# Editing an antibody against an Enterococcus killer protein

The binder covers a patch of helices and loops, mostly in the N-terminal part of the prophage maintenance system killer protein from Enterococcus. This surface mixes charged side chains with hydrophobic ones. All structures and outcomes here are computed predictions rather than laboratory measurements.

Target sequence: MTIYLTAKDIIRTNAKVISRFSEGETIGVKEAHSLDMTIKQPSQAVFEKELYPTIYDKASILVINLVTKRPFHNGNKRTAFVAKITFLELNGYTTSFSQQEAIHFILDITVIDTPTT

Starting antibody Fv: VH: EVQLQESGPSLVKPSQTLSLTCSVTGDSSTADPWSWIRKFPGNKLEYMGYIVGKDDTSYHPSLKSRISITRDTSKNQYYLQLNSVTTEDTATYYCASENEAVWGAGTTVTVSS VL: DIVLTQSPATLSVTPGDSVSLSCRASQSVGTSLHWYQQKSHESPRLLIKYAIILQSGIPSRFSGSGSGTDFTLSINSVETEDFGMYFCQQEGVDTDTFGGGTKLEIK

A model of the two together, with the target as the first chain:
């Protein structure tokens, strides 16, 4: 059984990301409907068949929605990365990062100026 | 460890404004969702709303016209203001840190003439 | 406005019995469903997060199951300290809602 992130899990992640990398930028939800769709889509099913059957399919659509739907004022890409790590670890999958390490890794990438649109 | 304590009046008259304070002690080092919940007579719970970051709030739709949740970071305090109260607002009010899974002890407010 | 319906409203049991408490959502909430215990004159205590994740310090006789619309809190071999109110909560973007509660009381 897959465990899904709550709205407040992702909101808290965004607040941490902004305070760490983008201090002074507006924190919070810009598009509440977009966030609602973002948290619900990984679990979507049609006629009892999941649209995103593997854990990695679910993680991918979560990231894609955070990046493309941009439910937050700021930090949507960084939030997507940390949310992916958090989601996978919540479901027992090993990553290279904890949440704190993922935040640290984003800081290193920002210093190197790796483009992520 | 985080500890929360609600304070404010126990009796408020109809049509007045209810104002409560949540005082936070211990390590609350980041912007977490900080919420207010109330329990009515008969054990019904209602989520009133939350604040996150500097001033990002979300409120229960039935309360949007008369609720305000604010914070004072320098005092480590969160505030609830509920305008135009009626006897139906009689409840025990809790503040909570959902990230820490910690609730205050609650404060009972009676709205009565 | 997601409605959570808890049943039964009251459950009378003898210590040592095993019980199941039901929470049903009016629409899918995925795993954004949490269980709280509240004893008389105490603040609520989180037991289960994400429908199934037992919280630190909560006895292993508590377990959660379900996803989507149908959820169950199970207590294997009820102890005297377990009597009180049990609430489910769903997390939404706009607002959270709580179930009406199940009172677990001594028979």
């Amino acid at each position: 059984m897959t465990i899904y992130l709550t709205a407040k899990d992702i909101i808290r992640t965004n607040a941490k990301v902004i305070s760490r990398f983008s201090e002074g930028e507006t924190i919070g939800v810009k598009e509440a409907h977009s966030l609602d769709m973002t948290i619900k889509q990984p679990s979507q099913a049609v006629f009892e068949k999941e649209l995103y059957p593997t854990i990695y399919d679910k993680a991918s659509i979560l990231v894609i929605n955070l990046v493309t739907k941009r439910p937050f004022h700021n930090g949507n890409k960084r939030t997507a990365f940390v949310a992916k790590i958090t989601f996978l670890e919540l479901n027992g999958y090993t990553t290279s990062f904890s949440q704190q390490e993922a935040i640290h890794f984003i800081l290193d990438i920002t210093v190197i100026d790796t483009p992520t649109t | 460890e985080v500890q929360l304590q609600e304070s404010g009046p126990s009796l408020v008259k109809p049509s007045q404004t209810l104002s409560l304070t949540c005082s936070v002690t211990g390590d609350s080092s980041t912007a977490d969702p900080w919420s207010w919940i109330r329990k009515f007579p008969g054990n019904k719970l209602e989520y009133m709303g939350y604040i996150v970051g500097k001033d990002d709030t979300s409120y229960h739709p039935s309360l949007k016209s008369r609720i305000s949740i604010t914070r004072d970071t320098s005092k480590n305090q969160y505030y609830l203001q509920l305008n135009s109260v009626t006897t139906e607002d009689t409840a025990t009010y809790y503040c909570a840190s959902e990230n820490e899974a910690v609730w205050g002890a609650g404060t009972t407010v009676t709205v009565s003439s | 406005d997601i409605v959570l319906t808890q049943s039964p409203a009251t459950l009378s049991v003898t210590p040592g019995d095993s019980v199941s408490l039901s929470c049903r959502a009016s629409q899918s909430v995925g795993t954004s469903l949490h269980w709280y215990q509240q004893k008389s004159h105490e603040s609520p205590r989180l037991l289960i997060k994400y429908a199934i994740i037992l919280q630190s310090g909560i006895p292993s006789r508590f377990s959660g199951s379900g996803s989507g619309t149908d959820f169950t809190l199970s207590i294997n071999s009820v102890e005297t300290e377990d009597f009180g109110m049990y609430f489910c909560q769903q997390e939404g973007v706009d607002t959270d809602t709580f179930g009406g509660g199940t009172k677990l009381e001594i028979k």

Numbering runs sequentially along each chain, not by an antibody scheme. Each candidate is made from and compared with the template, the best design so far.

## Heavy-chain P to I at position 33

Q: If this edit were the only difference from the template, would predicted binding remain the same?

A: No, it would increase. In CDR-H1, proline touches only target R12, while isoleucine also reaches K8 and I11. Its branched hydrocarbon probably suits the nonpolar stem of K8. Heavy-chain V52 loses target I11, and heavy-chain D56 gains target I27. This candidate becomes the template.

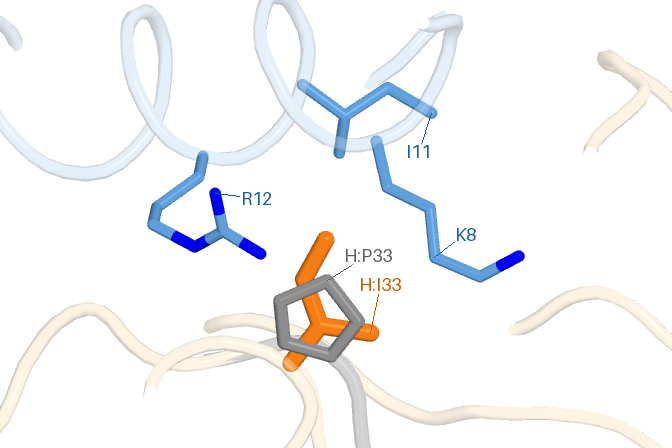
Heavy-chain P to I at position 33, with the old side chain gray, the new one orange, and target K8, I11 and R12 blue. The close-ups each come from a single predicted structure, whose polar contacts are dashed; the description keeps to bonds found in a majority of the models.

## Heavy-chain N to Q at position 99, light-chain T to Y at position 31

Q: Do these edits improve predicted binding?

A: No, they make it far worse. In the template, heavy-chain N99 hydrogen-bonds to target R12, and light-chain T31 to the backbone of target Y4. Longer side chains may spoil these bonds, but the candidate has no reliable bound structure to inspect.

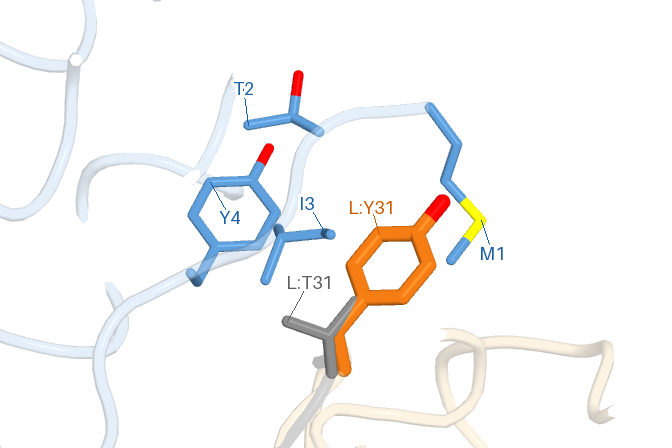
Light-chain T to Y at position 31, overlaid on the template's pose beside target M1, T2, I3 and Y4.

## Heavy-chain A to P at position 31, light-chain I to Y at position 53

Q: Is predicted binding diminished in this candidate?

A: Yes, greatly. Heavy-chain A31 normally rests against target A15 and K16, and light-chain I53 against target I3. The candidate cannot be placed with confidence, and either proline's rigidity or tyrosine's bulk could be responsible.

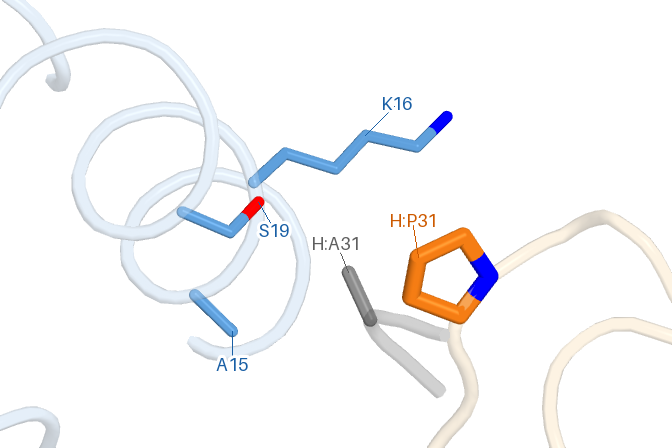
Heavy-chain A to P at position 31, overlaid on the template's pose beside target A15, K16 and S19.

## Light-chain S to G at position 32 and E to R at position 91

Q: What is the net effect of these edits on modelled binding?

A: A net loss. Glycine gives up most of serine's contact with target T6. Arginine still meets target K8 but loses glutamate's packing and hydrogen bond with T6, while heavy-chain Y47 and E98 slip off K8. A positive charge beside that lysine may contribute.

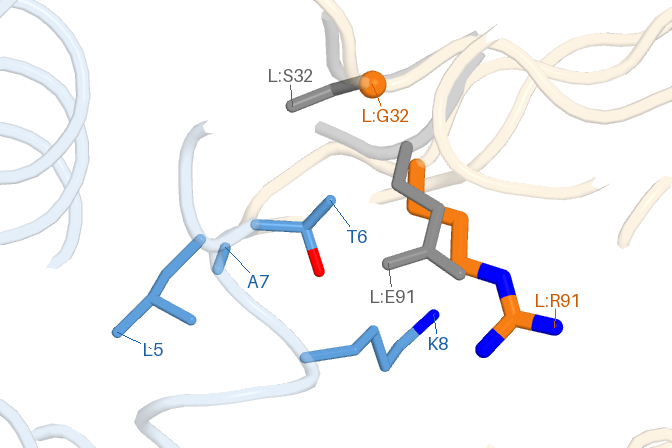
Light-chain E to R at position 91 and S to G at position 32, with target L5, T6, A7 and K8.

## Heavy-chain A to L at position 31

Q: With only this edit, would predicted binding remain the same?

A: No, it would fall sharply. Alanine fits against target A15 and K16, whereas the leucine candidate finds no dependable placement. The space against this helix is probably too tight for leucine.

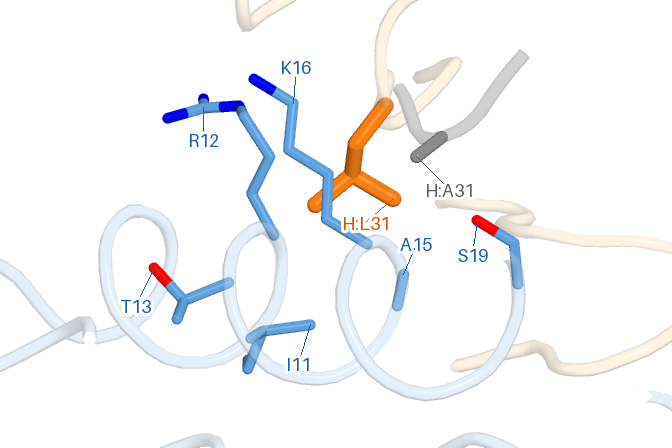
Heavy-chain A to L at position 31, overlaid on the template's pose near target R12, A15, K16 and S19.

## Light-chain S to T at position 32 and D to Y at position 96

Q: Does this pair improve computed binding?

A: No, it makes it much worse. In the template, light-chain S32 touches target T6, and light-chain D96 forms a salt bridge with target K8. Tyrosine adds bulk and removes that charge, a plausible cause, though the candidate's position is uncertain and neither edit is isolated.

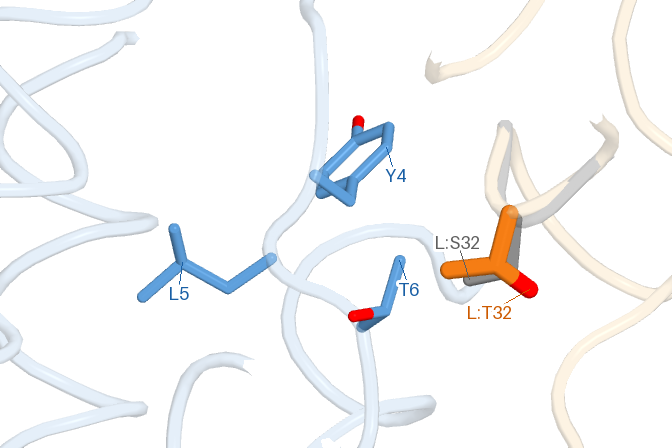
Light-chain S to T at position 32, overlaid on the template's pose beside target Y4, L5 and T6.

## Light-chain Y to N at position 50 and D to N at position 96

Q: Is predicted binding diminished with these two asparagines?

A: No, it is essentially undiminished. Light-chain Y50 contacts target I3, T6, D9 and L90, hydrogen-bonding to D9. Its replacement keeps T6 and bonds to the backbone of target Y4 instead. At light-chain position 96, the salt bridge to target K8 becomes a hydrogen bond. The new bonds may offset the losses, though other contacts also shift. The template stays.

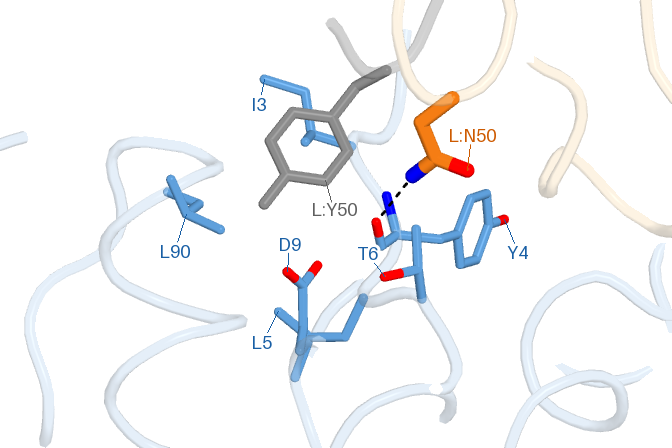
Light-chain Y to N at position 50, with target I3, Y4, T6, D9 and L90.

## Light-chain Y to L at position 50

Q: What is this edit's net effect on predicted binding?

A: A net loss. Leucine keeps the hydrophobic contacts with target I3 and L90 but loses T6 and D9. Unlike tyrosine or asparagine, its side chain cannot hydrogen-bond, which suggests that this CDR-L2 site needs a polar group.

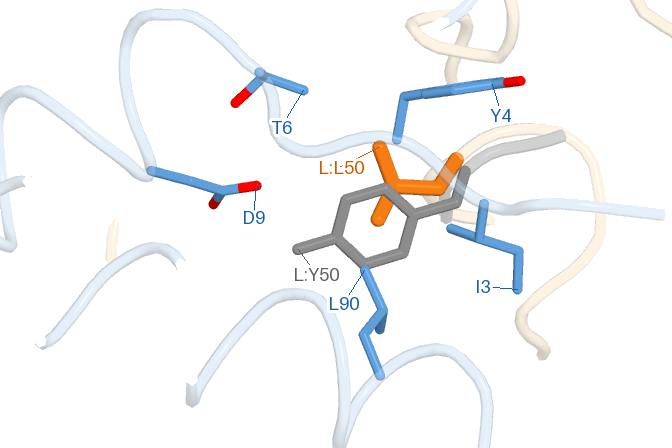
Light-chain Y to L at position 50, with target I3, T6, D9 and L90.

## Heavy-chain D to W at position 32, light-chain V to H at position 93

Q: If these were the only differences, would modelled binding remain the same?

A: No, it would drop steeply. Aspartate only grazes target R12, while tryptophan lies across R12, A15, K16 and S19. Histidine, however, abandons valine's contacts with target A32, L35 and D36 and merely brushes K40. That loss, along with shifts elsewhere, may outweigh the added surface.

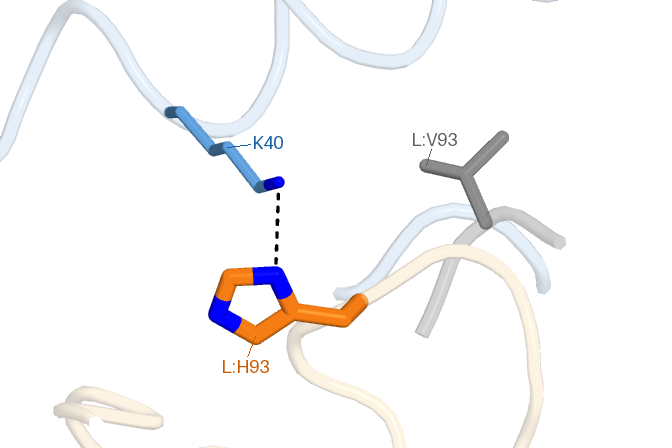
Light-chain V to H at position 93 near target K40, with the old binder overlaid on the new pose.

## Heavy-chain S to L at position 29, light-chain T to L at position 31

Q: Do these leucines improve predicted binding?

A: No, they make it far worse, and no trustworthy complex emerges. Heavy-chain S29 has no consistent target contact to lose, whereas light-chain T31 touches target I3 and Y4 and bonds to the Y4 backbone. Losing threonine's hydroxyl is one possible explanation.

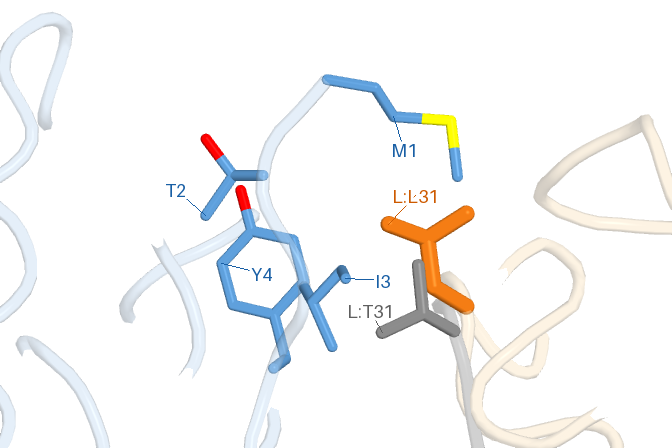
Light-chain T to L at position 31, overlaid on the template's pose beside target M1, T2, I3 and Y4.

## Heavy-chain E to N at position 98, light-chain G to S at position 30

Q: Is computed binding diminished in this candidate?

A: No, it is enhanced. In CDR-H3, asparagine keeps glutamate's contact with target K8 and adds a hydrogen bond to R12. Serine skims target Y4 and S43, where glycine has no lasting contact. The new bond may help, but the edits are not separated. Both enter the template.

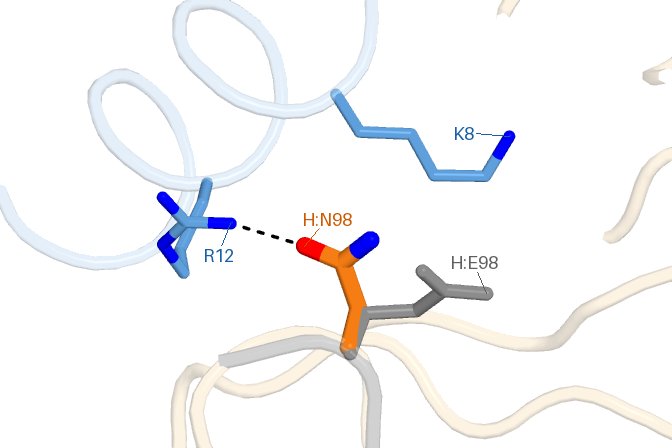
Heavy-chain E to N at position 98, with target K8 and R12.

## Heavy-chain Y to K at position 50, light-chain S to Q at position 28

Q: What is this pair's net effect on predicted binding?

A: A large net loss. Heavy-chain Y50 lies against target K8, while light-chain S28 makes no stable contact. Replacing the ring with lysine could repel K8, although no convincing placement is available to confirm this.

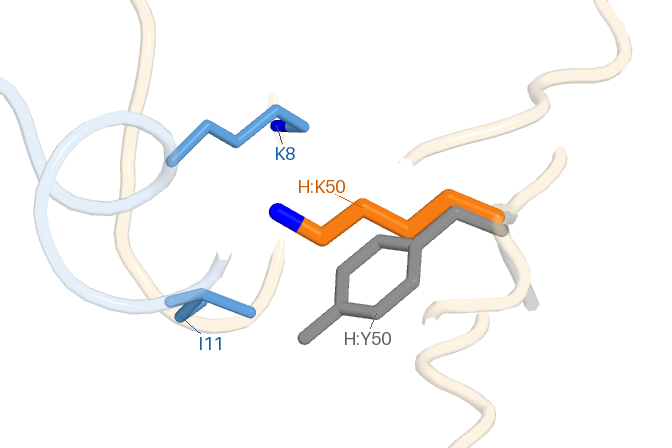
Heavy-chain Y to K at position 50, overlaid on the template's pose beside target K8 and I11.

## Light-chain Y to K at position 50

Q: With this as the only difference, would predicted binding remain the same?

A: Yes, roughly. Lysine preserves contact with target I3, T6 and L90 and replaces the hydrogen bond to D9 with a salt bridge. Its hydrocarbon stem and polar tip apparently do both of tyrosine's jobs. The template is unchanged.

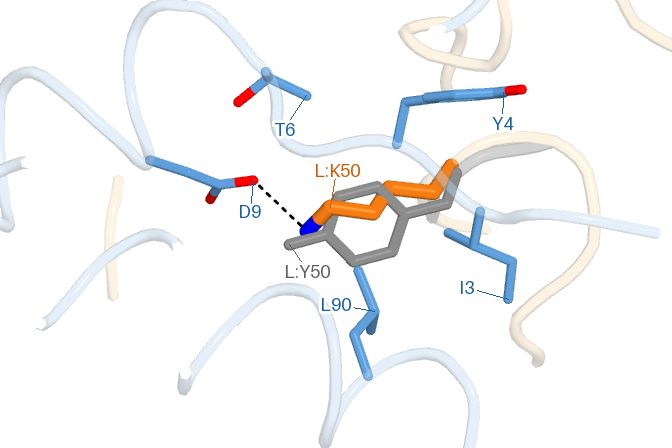
Light-chain Y to K at position 50, with target I3, T6, D9 and L90.

## Heavy-chain N to K at position 98, light-chain G to F at position 92

Q: Do these edits improve modelled binding?

A: No, they make it far worse. Lysine loses asparagine's hold on target K8 and R12. Glycine lightly touches target A7 and K8, but phenylalanine meets target T86, E89, L90 and Q99, with backbone hydrogen bonds to R12 and Q99. The antibody sits differently, perhaps displaced by charge repulsion or crowding.

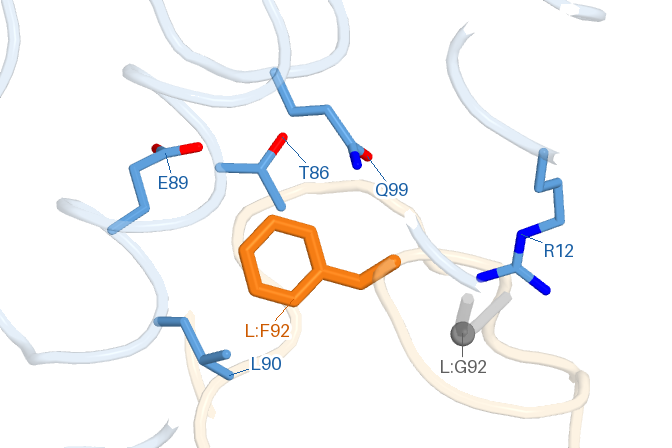
Light-chain G to F at position 92 near target R12, T86, E89, L90 and Q99, with the old binder overlaid on the new pose.

## Heavy-chain A to G at position 31, light-chain S to Y at position 30

Q: Is predicted binding diminished by this pair?

A: Yes, it is diminished. Without alanine's methyl group, contact with target A15 and K16 becomes glancing. Tyrosine settles against target K40 and S43, a fuller contact than serine makes. Lost packing or a looser CDR-H1 may explain the decline, but tyrosine could also contribute.

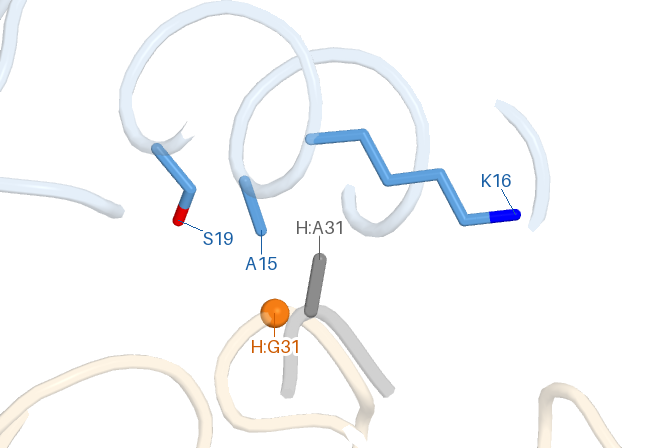
Heavy-chain A to G at position 31, with target A15, K16 and S19.

## Heavy-chain D to Y at position 56, light-chain D to E at position 94

Q: What is the net effect of these edits on computed binding?

A: A net gain. In CDR-H2, tyrosine extends aspartate's contact with target I27 and G28 to V29, plausibly suiting this nonpolar loop. Glutamate rests on target A32, which the shorter aspartate scarcely reaches. Light-chain E91 also gains a hydrogen bond to the backbone of target K8. Either edit may be responsible, and both enter the template.

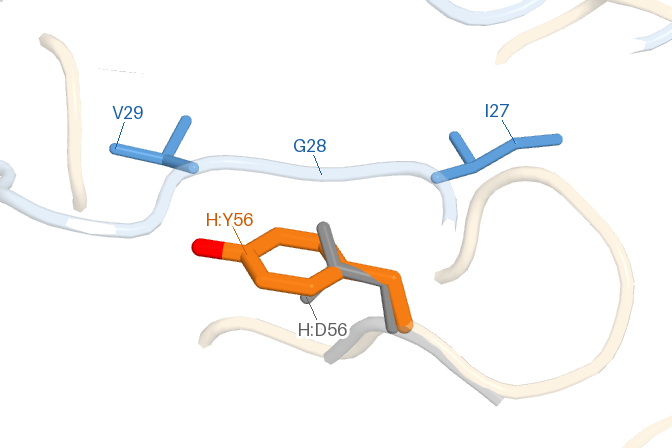
Heavy-chain D to Y at position 56, with target I27, G28 and V29.

## Heavy-chain A to S at position 31 and I to V at position 33

Q: With only these edits, would predicted binding remain the same?

A: Yes, about the same. Serine retains alanine's contacts with target A15 and K16. Valine keeps target K8 but loses I11 and R12, while heavy-chain V52 picks up target I11, possibly compensating. Neither edit is carried forward.

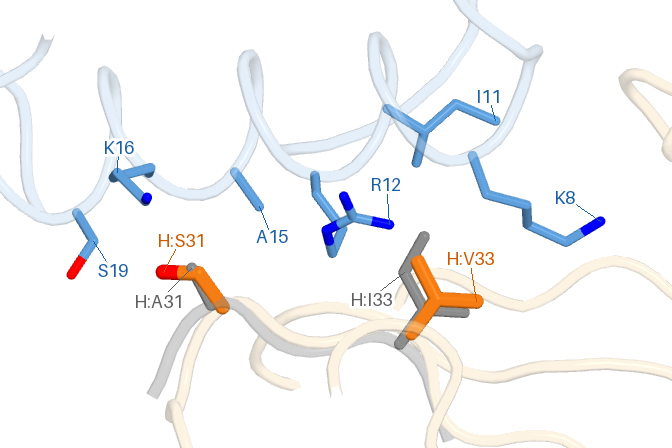
Heavy-chain A to S at position 31 and I to V at position 33, with target K8, I11, R12, A15 and K16.

## Heavy-chain A to V at position 31

Q: Does this edit improve predicted binding?

A: No, it is roughly neutral. Valine touches target A15 and K16 as alanine does, though heavy-chain N99 loses its packing against target R12. The site seems to admit valine despite rejecting the longer leucine. The template stays.

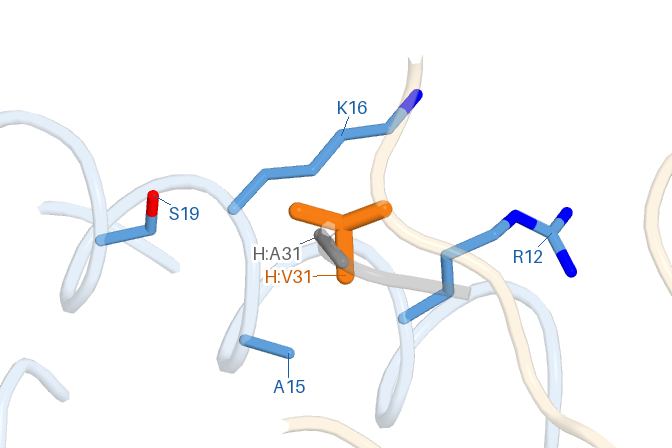
Heavy-chain A to V at position 31, with target R12, A15, K16 and S19.

## The resulting design

The best design overall carries heavy-chain I33, Y56 and N98 with light-chain S30 and E94. It is predicted to bind far better than the starting antibody, and its interface is modelled with confidence.

Final sequence: VH: EVQLQESGPSLVKPSQTLSLTCSVTGDSSTADIWSWIRKFPGNKLEYMGYIVGKDYTSYHPSLKSRISITRDTSKNQYYLQLNSVTTEDTATYYCASNNEAVWGAGTTVTVSS VL: DIVLTQSPATLSVTPGDSVSLSCRASQSVSTSLHWYQQKSHESPRLLIKYAIILQSGIPSRFSGSGSGTDFTLSINSVETEDFGMYFCQQEGVETDTFGGGTKLEIK

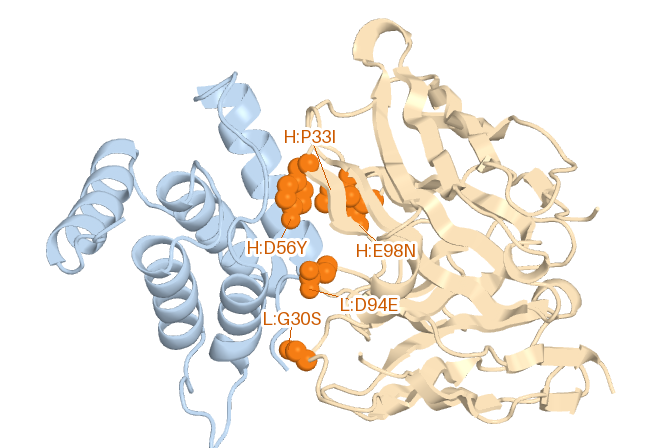
The whole final complex, with the target pale blue, the binder pale orange and side chains that differ from the start as orange spheres.

## What this target wants from a binder

The predictions favor surrounding target K8 and R12 with packing and polar partners. Heavy-chain I33 and Y50 supply a branched hydrophobe and an aromatic ring, heavy-chain N98 and N99 hydrogen-bond to target R12, and light-chain E91 and D96 place acids near target K8.

Along the target's N-terminal stretch, they favor a small hydrogen-bonding residue at light-chain position 31 and hydrophobes at light-chain positions 52 and 53. Light-chain position 50 does well with a side chain that both packs and makes a polar bond, such as tyrosine or lysine. Toward target I27 through D36, the favored combination is aromatic heavy-chain Y56, compact light-chain V93 and light-chain E94. Heavy-chain position 31 suits alanine, serine or valine.

The predictions argue most directly against leucine at heavy-chain position 31 or light-chain position 50. Paired edits also suggest avoiding new positive charges near target K8 and R12, and bulky replacements at light-chain positions 31, 92, 93 and 96.